# Nanobody design against a cyclophilin-like domain

The surface covered by this nanobody was a patch of strands and loops with a short helical stretch, where aromatic side chains and a methionine lay among charged residues. It belonged to a cyclophilin TM1367-like domain-containing protein from Candidatus Bathyarchaeota.

Target sequence: MAEGEFVRFLAPRSIDAIIRKLPVEGRAALYKEEVYFEIPVRLGKEKAKSTLEEGTIAFWPMGSALCIFFGKSQPYSPVNILGKITKNLKIFKKVKSGDTIKVELIS

Starting nanobody, numbered sequentially: QVQLVESGGGLVQPGGSLRLSCAASRSISNVIFMGWYRQAPGKERESVASHLIFGTIRYADSVKGRFTISRDNAKNTVYLQMNSLKPEDTAVYYCTTLLEDEDGLSWGQGTQVTVSS

Here is the predicted structure of the unmutated complex.
Amino acid sequence: MAEGEFVRFLAPRSIDAIIRKLPVEGRAALYKEEVYFEIPVRLGKEKAKSTLEEGTIAFWPMGSALCIFFGKSQPYSPVNILGKITKNLKIFKKVKSGDTIKVELIS
Amino acid sequence: QVQLVESGGGLVQPGGSLRLSCAASRSISNVIFMGWYRQAPGKERESVASHLIFGTIRYADSVKGRFTISRDNAKNTVYLQMNSLKPEDTAVYYCTTLLEDEDGLSWGQGTQVTVSS
Repeated sequence: MAEGEFVRFLAPRSIDAIIRKLPVEGRAALYKEEVYFEIPVRLGKEKAKSTLEEGTIAFWPMGSALCIFFGKSQPYSPVNILGKITKNLKIFKKVKSGDTIKVELIS
Repeated sequence: QVQLVESGGGLVQPGGSLRLSCAASRSISNVIFMGWYRQAPGKERESVASHLIFGTIRYADSVKGRFTISRDNAKNTVYLQMNSLKPEDTAVYYCTTLLEDEDGLSWGQGTQVTVSS
């Protein structure tokens, strides 16, 4: 289990919309050192960037997907930056294609 | 990097149908994301139909119920079936894919669809 943080000012509309839908779950699509999974949110670009740090949590508008960057790879299309994984980033190296990923607020 | 070649466009009357094909230069059985986009003169390229692997097939509201995306892995081809065509559907249609072992999205050069009476 990993933990992450959203930083609202990075993409306030995207983050608000995503939080309203939590908990969400999806099946992992792997691409390089990136995990993508579709969530039930339709969003456009919001301060989107193509250069990211390792550990970034983002939203990919083209795929309507949350994505976790757990290595050095960079997106080839812009993504909305939401925040960072703060605990146990390395677990994403063990995620396999088709694995279920569930995201929920910590209380 | 896969090469994608769209075909099947043309001139059609309102209410007509076309089937677009997107032939891939290699196997697409491991595609992560595929989609059809379109661009009308003076407008930005917009999503028409797309599918992230394990996700749902998503359609633009303007084409929902009229267009269907599909693929045939044996033929390495992605399709867009377009029914009940309207003048508003006039655009250049582009195919795109993301393959597991490639660097980024691949795009075709497009095929023109013109809907006019």

The binder's CDR1 lay against target Tyr31, Trp60 and Met62. CDR2 reached from target Arg27 across Glu38 to Ser64, and CDR3 covered target Tyr31, Lys32, Met62 and Tyr76. All structures and binding effects described here were computed, not measured. Each design was made from the running best, initially the starting nanobody.

## Design 1: L52F/G55H

In CDR2, Leu52 rested against target Glu38, which Gly55 only grazed. The binder bearing L52F/G55H was predicted to engage the target far less tightly than the running best.

Phe52 reached target Ala29, Tyr36, Trp60, Gly63 and Ala65, and His55 hydrogen-bonded to the backbone of target Arg27. However, binder Thr56 lost its hydrogen bonds to target Glu38, suggesting that the added bulk displaced the loop.

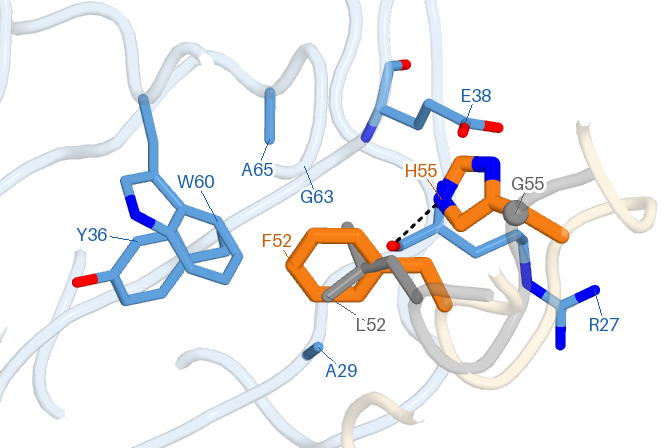
L52F/G55H near target Arg27, Tyr36, Glu38 and Trp60, with old side chains gray, new ones orange and target residues blue. Dashes in these pictures mark polar contacts in a single prediction; the description keeps to bonds found in a majority of the models.

## Design 2: T56S/R58K/G104E

In CDR2, Thr56 hydrogen-bonded to target Glu38 and Arg58 to target Ser64, while Gly104 in CDR3 made a backbone hydrogen bond to target Tyr31. With these replacements, binding was expected to decrease relative to the running best.

Ser56 kept its bonds and Lys58 formed a salt bridge with target Glu38, but Glu104 lacked glycine's backbone bond. That loss may have contributed, although no replacement was tested alone.

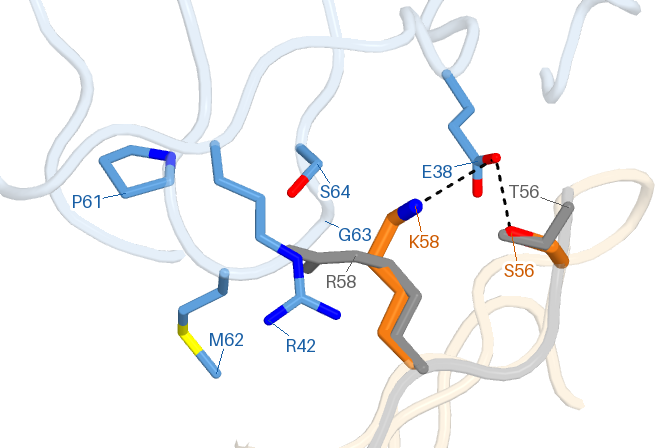
R58K/T56S beside target Glu38, Arg42 and Ser64.

## Design 3: L52E/Y59P

Both positions lay in CDR2, with Leu52 against target Glu38 and Tyr59 just reaching target Arg42. Compared with the running best, the variant's predicted binding was judged far worse.

No reliable binding arrangement emerged. Glu52 may have been repelled by target Glu38, and proline may have strained the backbone.

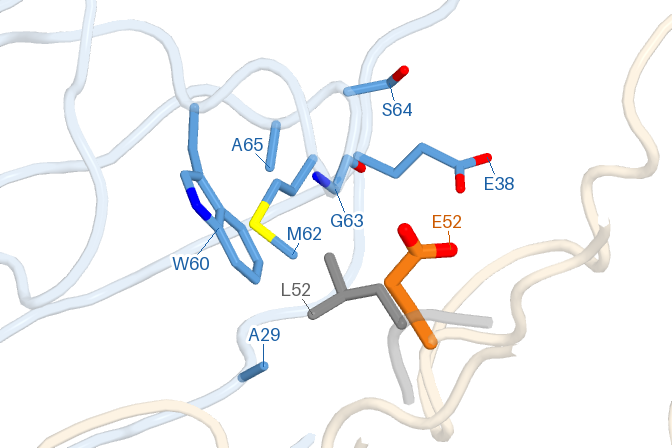
L52E laid onto the earlier design's pose, near target Glu38 and Trp60.

## Design 4: G55K/T56K

Gly55 skimmed target Glu38, and its CDR2 neighbor Thr56 hydrogen-bonded to it. The paired lysines amounted to a large downgrade in predicted binding.

The binder could not be placed with confidence. Lysine might seem suited to a nearby glutamate, but this turn probably needed small residues more than an opposite charge.

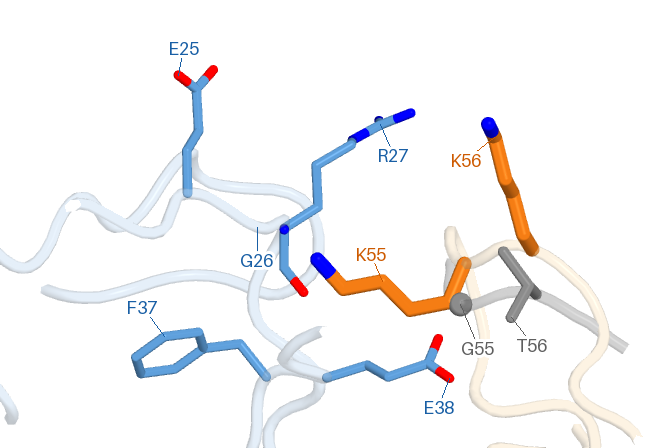
G55K/T56K near target Glu25, Arg27 and Glu38.

## Design 5: I57P/L99A

Ile57 in CDR2 had no consistent target contact, and Leu99 in CDR3 brushed target Tyr31. The binder bearing I57P/L99A was predicted to engage the target more tightly than the running best, and both replacements were carried forward.

Neither position changed its contacts, but binder Arg58 gained a hydrogen bond to the backbone of target Val41. Proline restricts backbone motion and may have steadied CDR2, though its effect was not separated from that of Ala99.

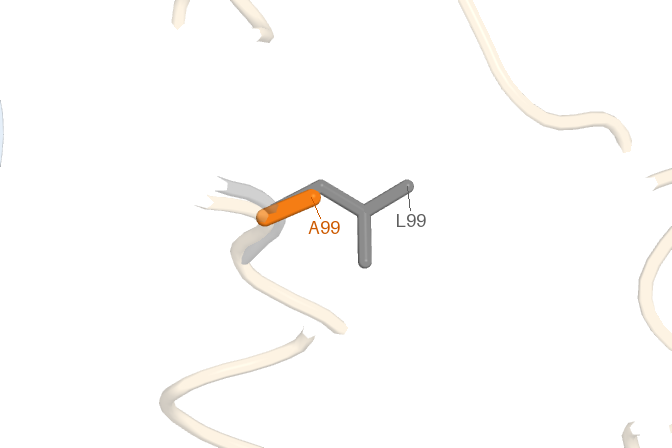
L99A, with no target residue close enough to be drawn.

## Design 6: R58T/E102W

Arg58 now formed a salt bridge with target Glu38 and hydrogen bonds to target Val41 and Ser64. Glu102 in CDR3 made a backbone hydrogen bond to target Tyr31. With R58T/E102W, binding was expected to fall sharply relative to the running best.

Thr58 only grazed target Arg42, and Trp102 hardly met target Tyr31 and Lys32. Threonine was probably too short to maintain arginine's polar network.

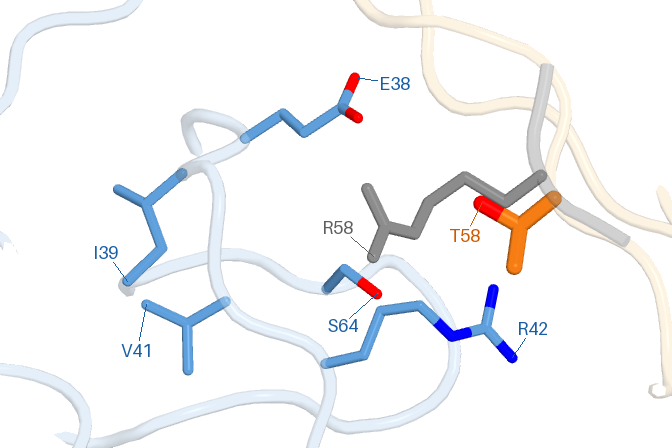
R58T near target Glu38, Val41, Arg42 and Ser64.

## Design 7: I32V/L105M

Ile32 in CDR1 leaned on target Tyr31, and Leu105 in CDR3 on target Met62 and Tyr76. Against the running best, the variant's modelled binding was judged far worse.

Met105 kept leucine's partners, whereas Val32 lost target Tyr31. Binder Arg58 also moved a hydrogen bond from the backbone of target Val41 to that of Ile39. These shifts did not readily explain so large a decline.

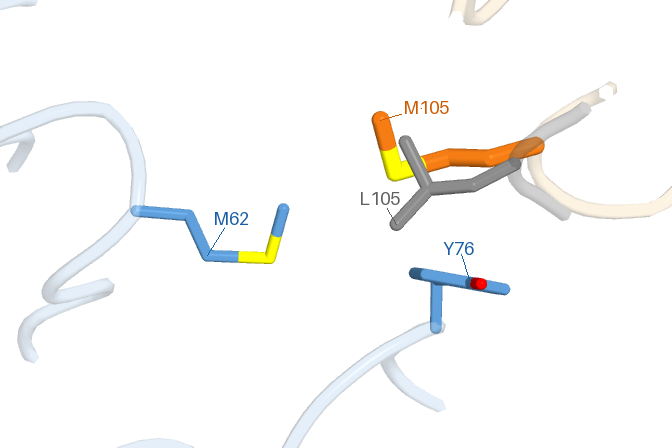
L105M beside target Met62 and Tyr76.

## Design 8: S50D/R58K/L98N

In CDR2, Ser50 lightly touched target Met62 and Arg58 held its network around target Glu38. Leu98 in CDR3 sat against target Tyr31. The combination was a large downgrade to computed binding.

No dependable pose was found. Placing aspartate and asparagine beside largely nonpolar surface may have been costly, and lysine cannot reproduce arginine's spread of hydrogen bonds.

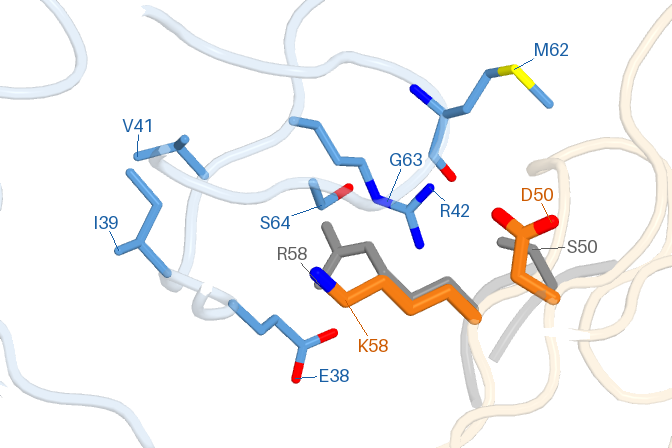
R58K/S50D laid onto the earlier design's pose, near target Glu38, Met62 and Ser64.

## Design 9: F33K/I53L/G55R

Phe33 in CDR1 covered target Trp60, Met62 and Gly63. In CDR2, Ile53 met target Ala29 and Gly55 grazed target Glu38. This binder was predicted to engage the target far less tightly than the running best.

Its placement was uncertain. Exchanging an aromatic ring for a charge on a hydrophobic patch was a plausible cause, as was crowding by Arg55.

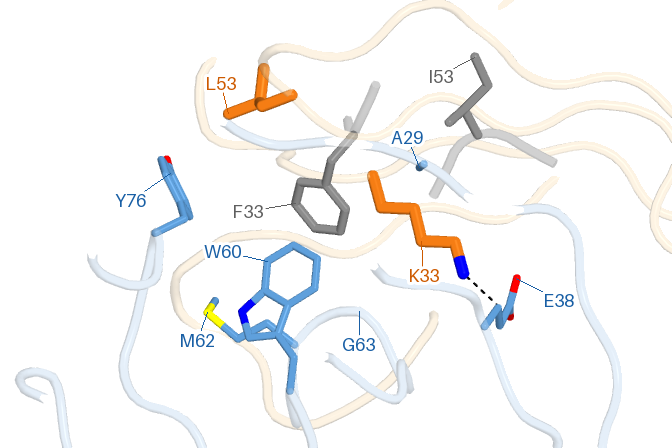
F33K/I53L near target Ala29, Trp60 and Met62.

## Design 10: N30D/I32G/A99L

In CDR1, Asn30 had no lasting target contact, while Ile32 rested on target Tyr31, which Ala99 in CDR3 scarcely reached. With these replacements, binding was expected to increase, and the variant became the running best, with the original Leu99 restored.

Asp30 stayed off the target, and Gly32 and Leu99 made only glancing contact. Binder Leu52 and Leu98 gained packing against target Tyr36, and Leu98 also against target Trp60. Binder Ile53 lost target Ala29, and Glu102 lost its bond to target Tyr31. Removing the side chain at position 32 may have let the leucines settle onto the aromatic patch, though glycine was not tested alone.

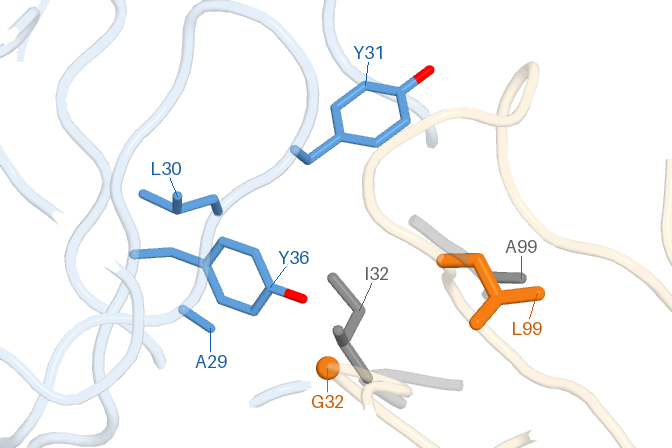
I32G/A99L near target Ala29, Tyr31 and Tyr36.

## Design 11: E100K/E102D

In CDR3, Glu100 lay against target Leu30 and shared a backbone-to-backbone hydrogen bond with target Lys32. Glu102 skimmed target Tyr31 and Lys32. Predicted binding was judged about equivalent, so the running best was retained.

Both positions kept their contacts, although binder Arg58 lost its salt bridge to target Glu38. The charge reversal was probably tolerated because position 100 bonded through its backbone.

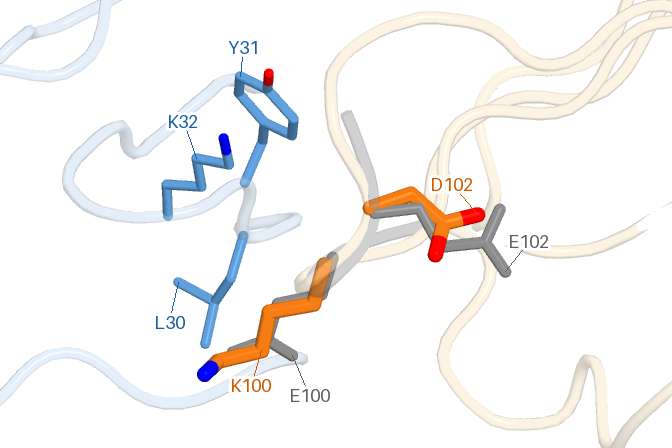
E100K/E102D beside target Leu30, Tyr31 and Lys32.

## Design 12: G32A/L52I

Gly32 lay just within reach of target Ala29 and Tyr36, while Leu52 fitted against target Tyr36, Glu38 and Gly63. The pair proved a large downgrade to predicted binding.

No trustworthy complex resulted. An added methyl group or a branch nearer the backbone may have been enough to disturb a close fit.

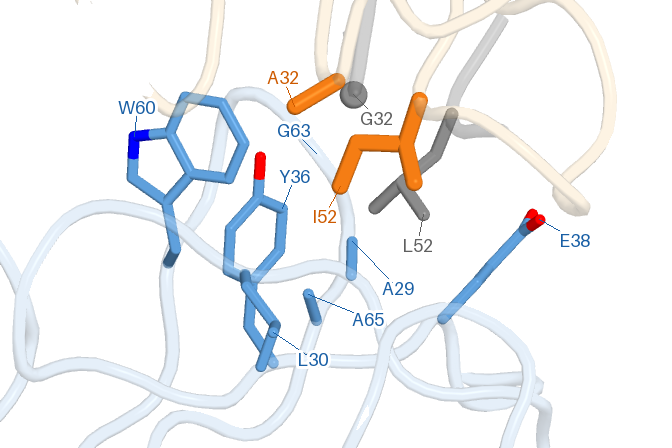
L52I/G32A near target Ala29, Tyr36 and Glu38.

## Design 13: G32T/G104I

Gly32 in CDR1 brushed target Ala29 and Tyr36, and Gly104 in CDR3 made its backbone bond to target Tyr31. The binder bearing G32T/G104I was predicted to hold the target far less tightly than the running best.

Its pose remained unresolved. Both new residues branch near the backbone, so either could have removed space or flexibility that glycine provided.

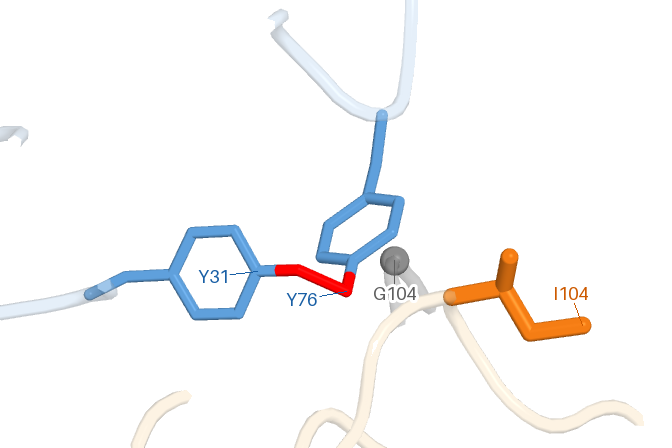
G104I beside target Tyr31 and Tyr76.

## Design 14: G32I/G104D

The same glycines were replaced, Gly32 near target Tyr36 by the original isoleucine and Gly104 at target Tyr31 by aspartate. Binding was expected to drop steeply relative to the running best.

The new contacts could not be assigned reliably. Isoleucine had been accommodated in earlier designs, which cast suspicion on Asp104 without isolating it.

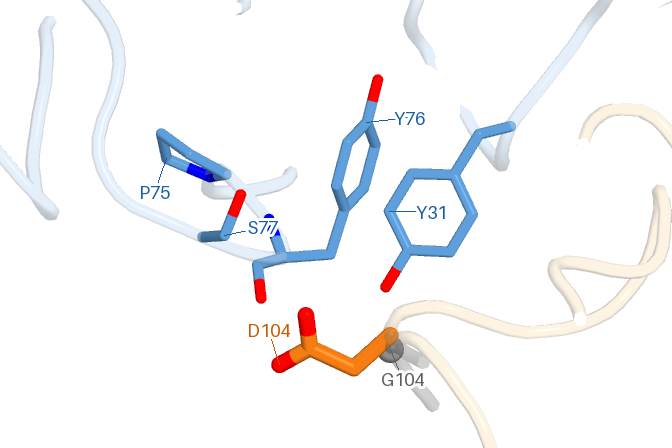
G104D laid onto the earlier design's pose, near target Tyr31, Tyr76 and Ser77.

## Design 15: F54H/G104Y

Phe54 in CDR2 lay across target Arg27, Ala28, Ser97 and Gly98, while Gly104 bonded to target Tyr31. Beside the running best, the variant's computed binding was judged far worse.

No convincing pose appeared. The smaller, more polar histidine may have packed poorly, but losing Gly104 could also have accounted for the result.

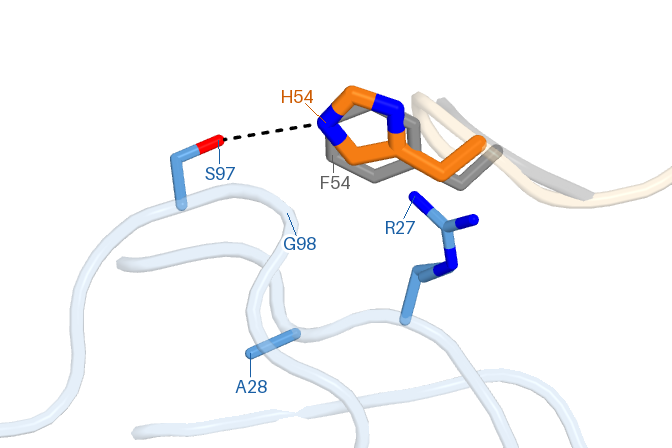
F54H near target Arg27, Ala28, Ser97 and Gly98.

## Design 16: F54M/R58Y/E102Y

Phe54 covered the patch around target Arg27, Arg58 bonded to target Glu38 and Ser64, and Glu102 grazed target Tyr31 and Lys32. Together, the replacements were a large downgrade to modelled binding.

The binder's position was left in doubt. Removing both a flat ring and a charged hydrogen-bond donor probably deprived CDR2 of support.

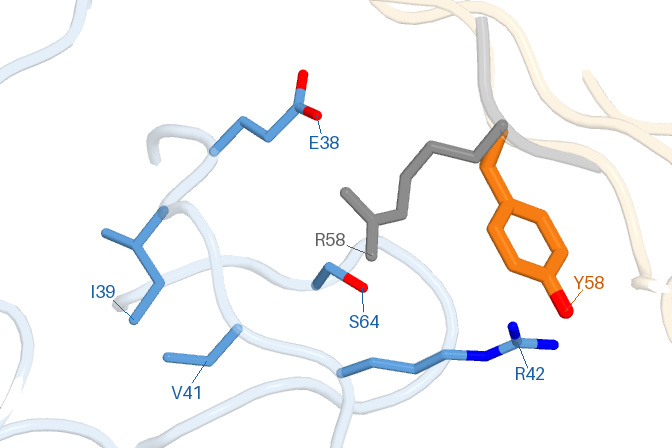
R58Y laid onto the earlier design's pose, near target Glu38, Arg42 and Ser64.

## Design 17: L98F/D103P

In CDR3, Leu98 nestled among target Tyr31, Tyr36, Trp60 and Tyr76, and Asp103 formed a salt bridge with target Lys32. This binder was predicted to engage the target far less tightly than the running best.

No arrangement was well supported. Phenylalanine may have overfilled the aromatic site, while proline removed a charge and could have distorted the loop.

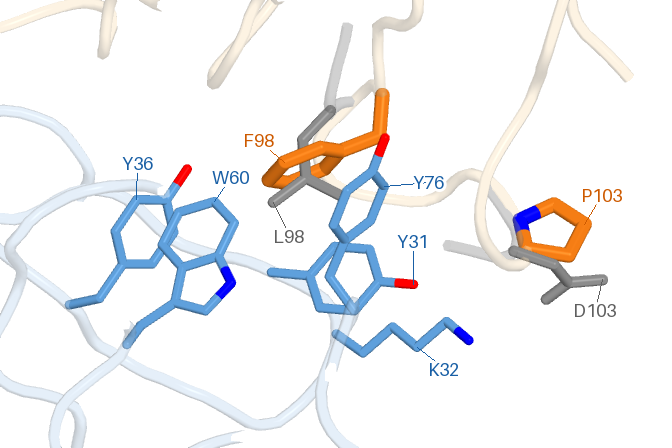
L98F/D103P near target Tyr31, Lys32, Tyr36 and Trp60.

## Design 18: L99D/E102D

Both CDR3 residues were peripheral, Leu99 skimming target Tyr31 and Glu102 skimming target Tyr31 and Lys32. With the aspartates in place, binding was expected to decrease greatly relative to the running best.

Their own contacts stayed faint, but binder Phe33 lost target Gly63, Leu98 lost target Tyr36, and Leu105 moved from target Met62 to Tyr76. Since design 11 had tolerated E102D, Asp99 was the likelier cause, perhaps by reshaping an already acidic loop.

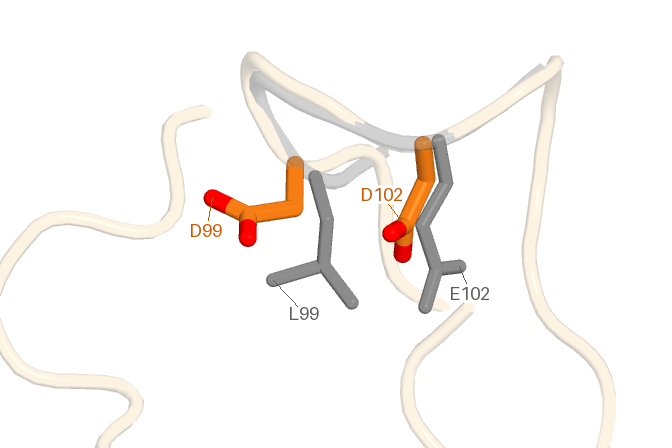
E102D/L99D, with no target residue close enough to be drawn.

## Design 19: T56S/E102D

Thr56 in CDR2 made a backbone hydrogen bond to target Glu38, and Glu102 in CDR3 lightly touched target Tyr31 and Lys32. The variant's predicted binding was judged better, and it became the running best.

Both positions kept these contacts, while binder Leu98 lost its packing against target Trp60. The contacts did not explain the gain, and neither replacement could be credited alone.

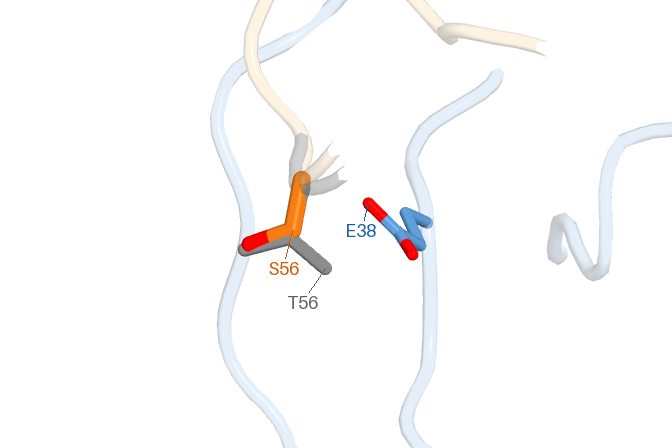
T56S beside target Glu38.

## The resulting nanobody

Design 19 was the best overall, differing from the start by N30D/I32G/T56S/I57P/E102D. Its predicted binding was far better than that of the starting nanobody, and its interface was modelled with confidence.

Final sequence: QVQLVESGGGLVQPGGSLRLSCAASRSISDVGFMGWYRQAPGKERESVASHLIFGSPRYADSVKGRFTISRDNAKNTVYLQMNSLKPEDTAVYYCTTLLEDDDGLSWGQGTQVTVSS

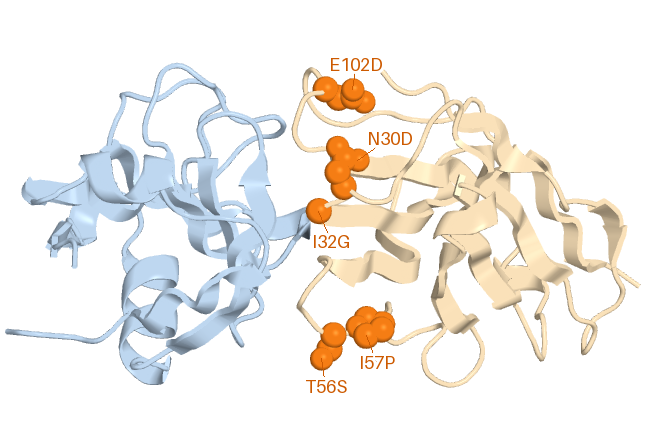
The whole final complex, with the target pale blue, the binder pale orange and side chains that differ from the start as orange spheres.

## What the predictions favored

The predictions favored aromatic side chains at binder Phe33, over target Trp60 and Met62, and at binder Phe54, across target Arg27, Ala28, Ser97 and Gly98. Leucine suited binder position 52, against target Tyr36 and Glu38, and position 98, among target Tyr31, Tyr36 and Tyr76. The binder's Leu105 and framework Tyr37 added cover for target Met62.

The favored polar contacts were an acidic residue at binder position 103 for target Lys32, and backbone hydrogen bonds from a small residue at 56 to target Glu38, from position 100 to target Lys32, and from Gly104 to target Tyr31. Arginine remained preferred at binder position 58, although its partners shifted and it finally lay against the like-charged target Arg42. The best design also carried Gly32 and Pro57, which may have helped by shaping the loops.

The predictions argued against adding side chains at binder Gly55 or Gly104, rebuilding one at Gly32, or replacing Leu52 or Arg58 even conservatively. They also disfavored charge at binder position 33, aspartate at 99, and a polar or bulkier residue at 98. Because every design combined replacements, these preferences were best supported where different designs agreed.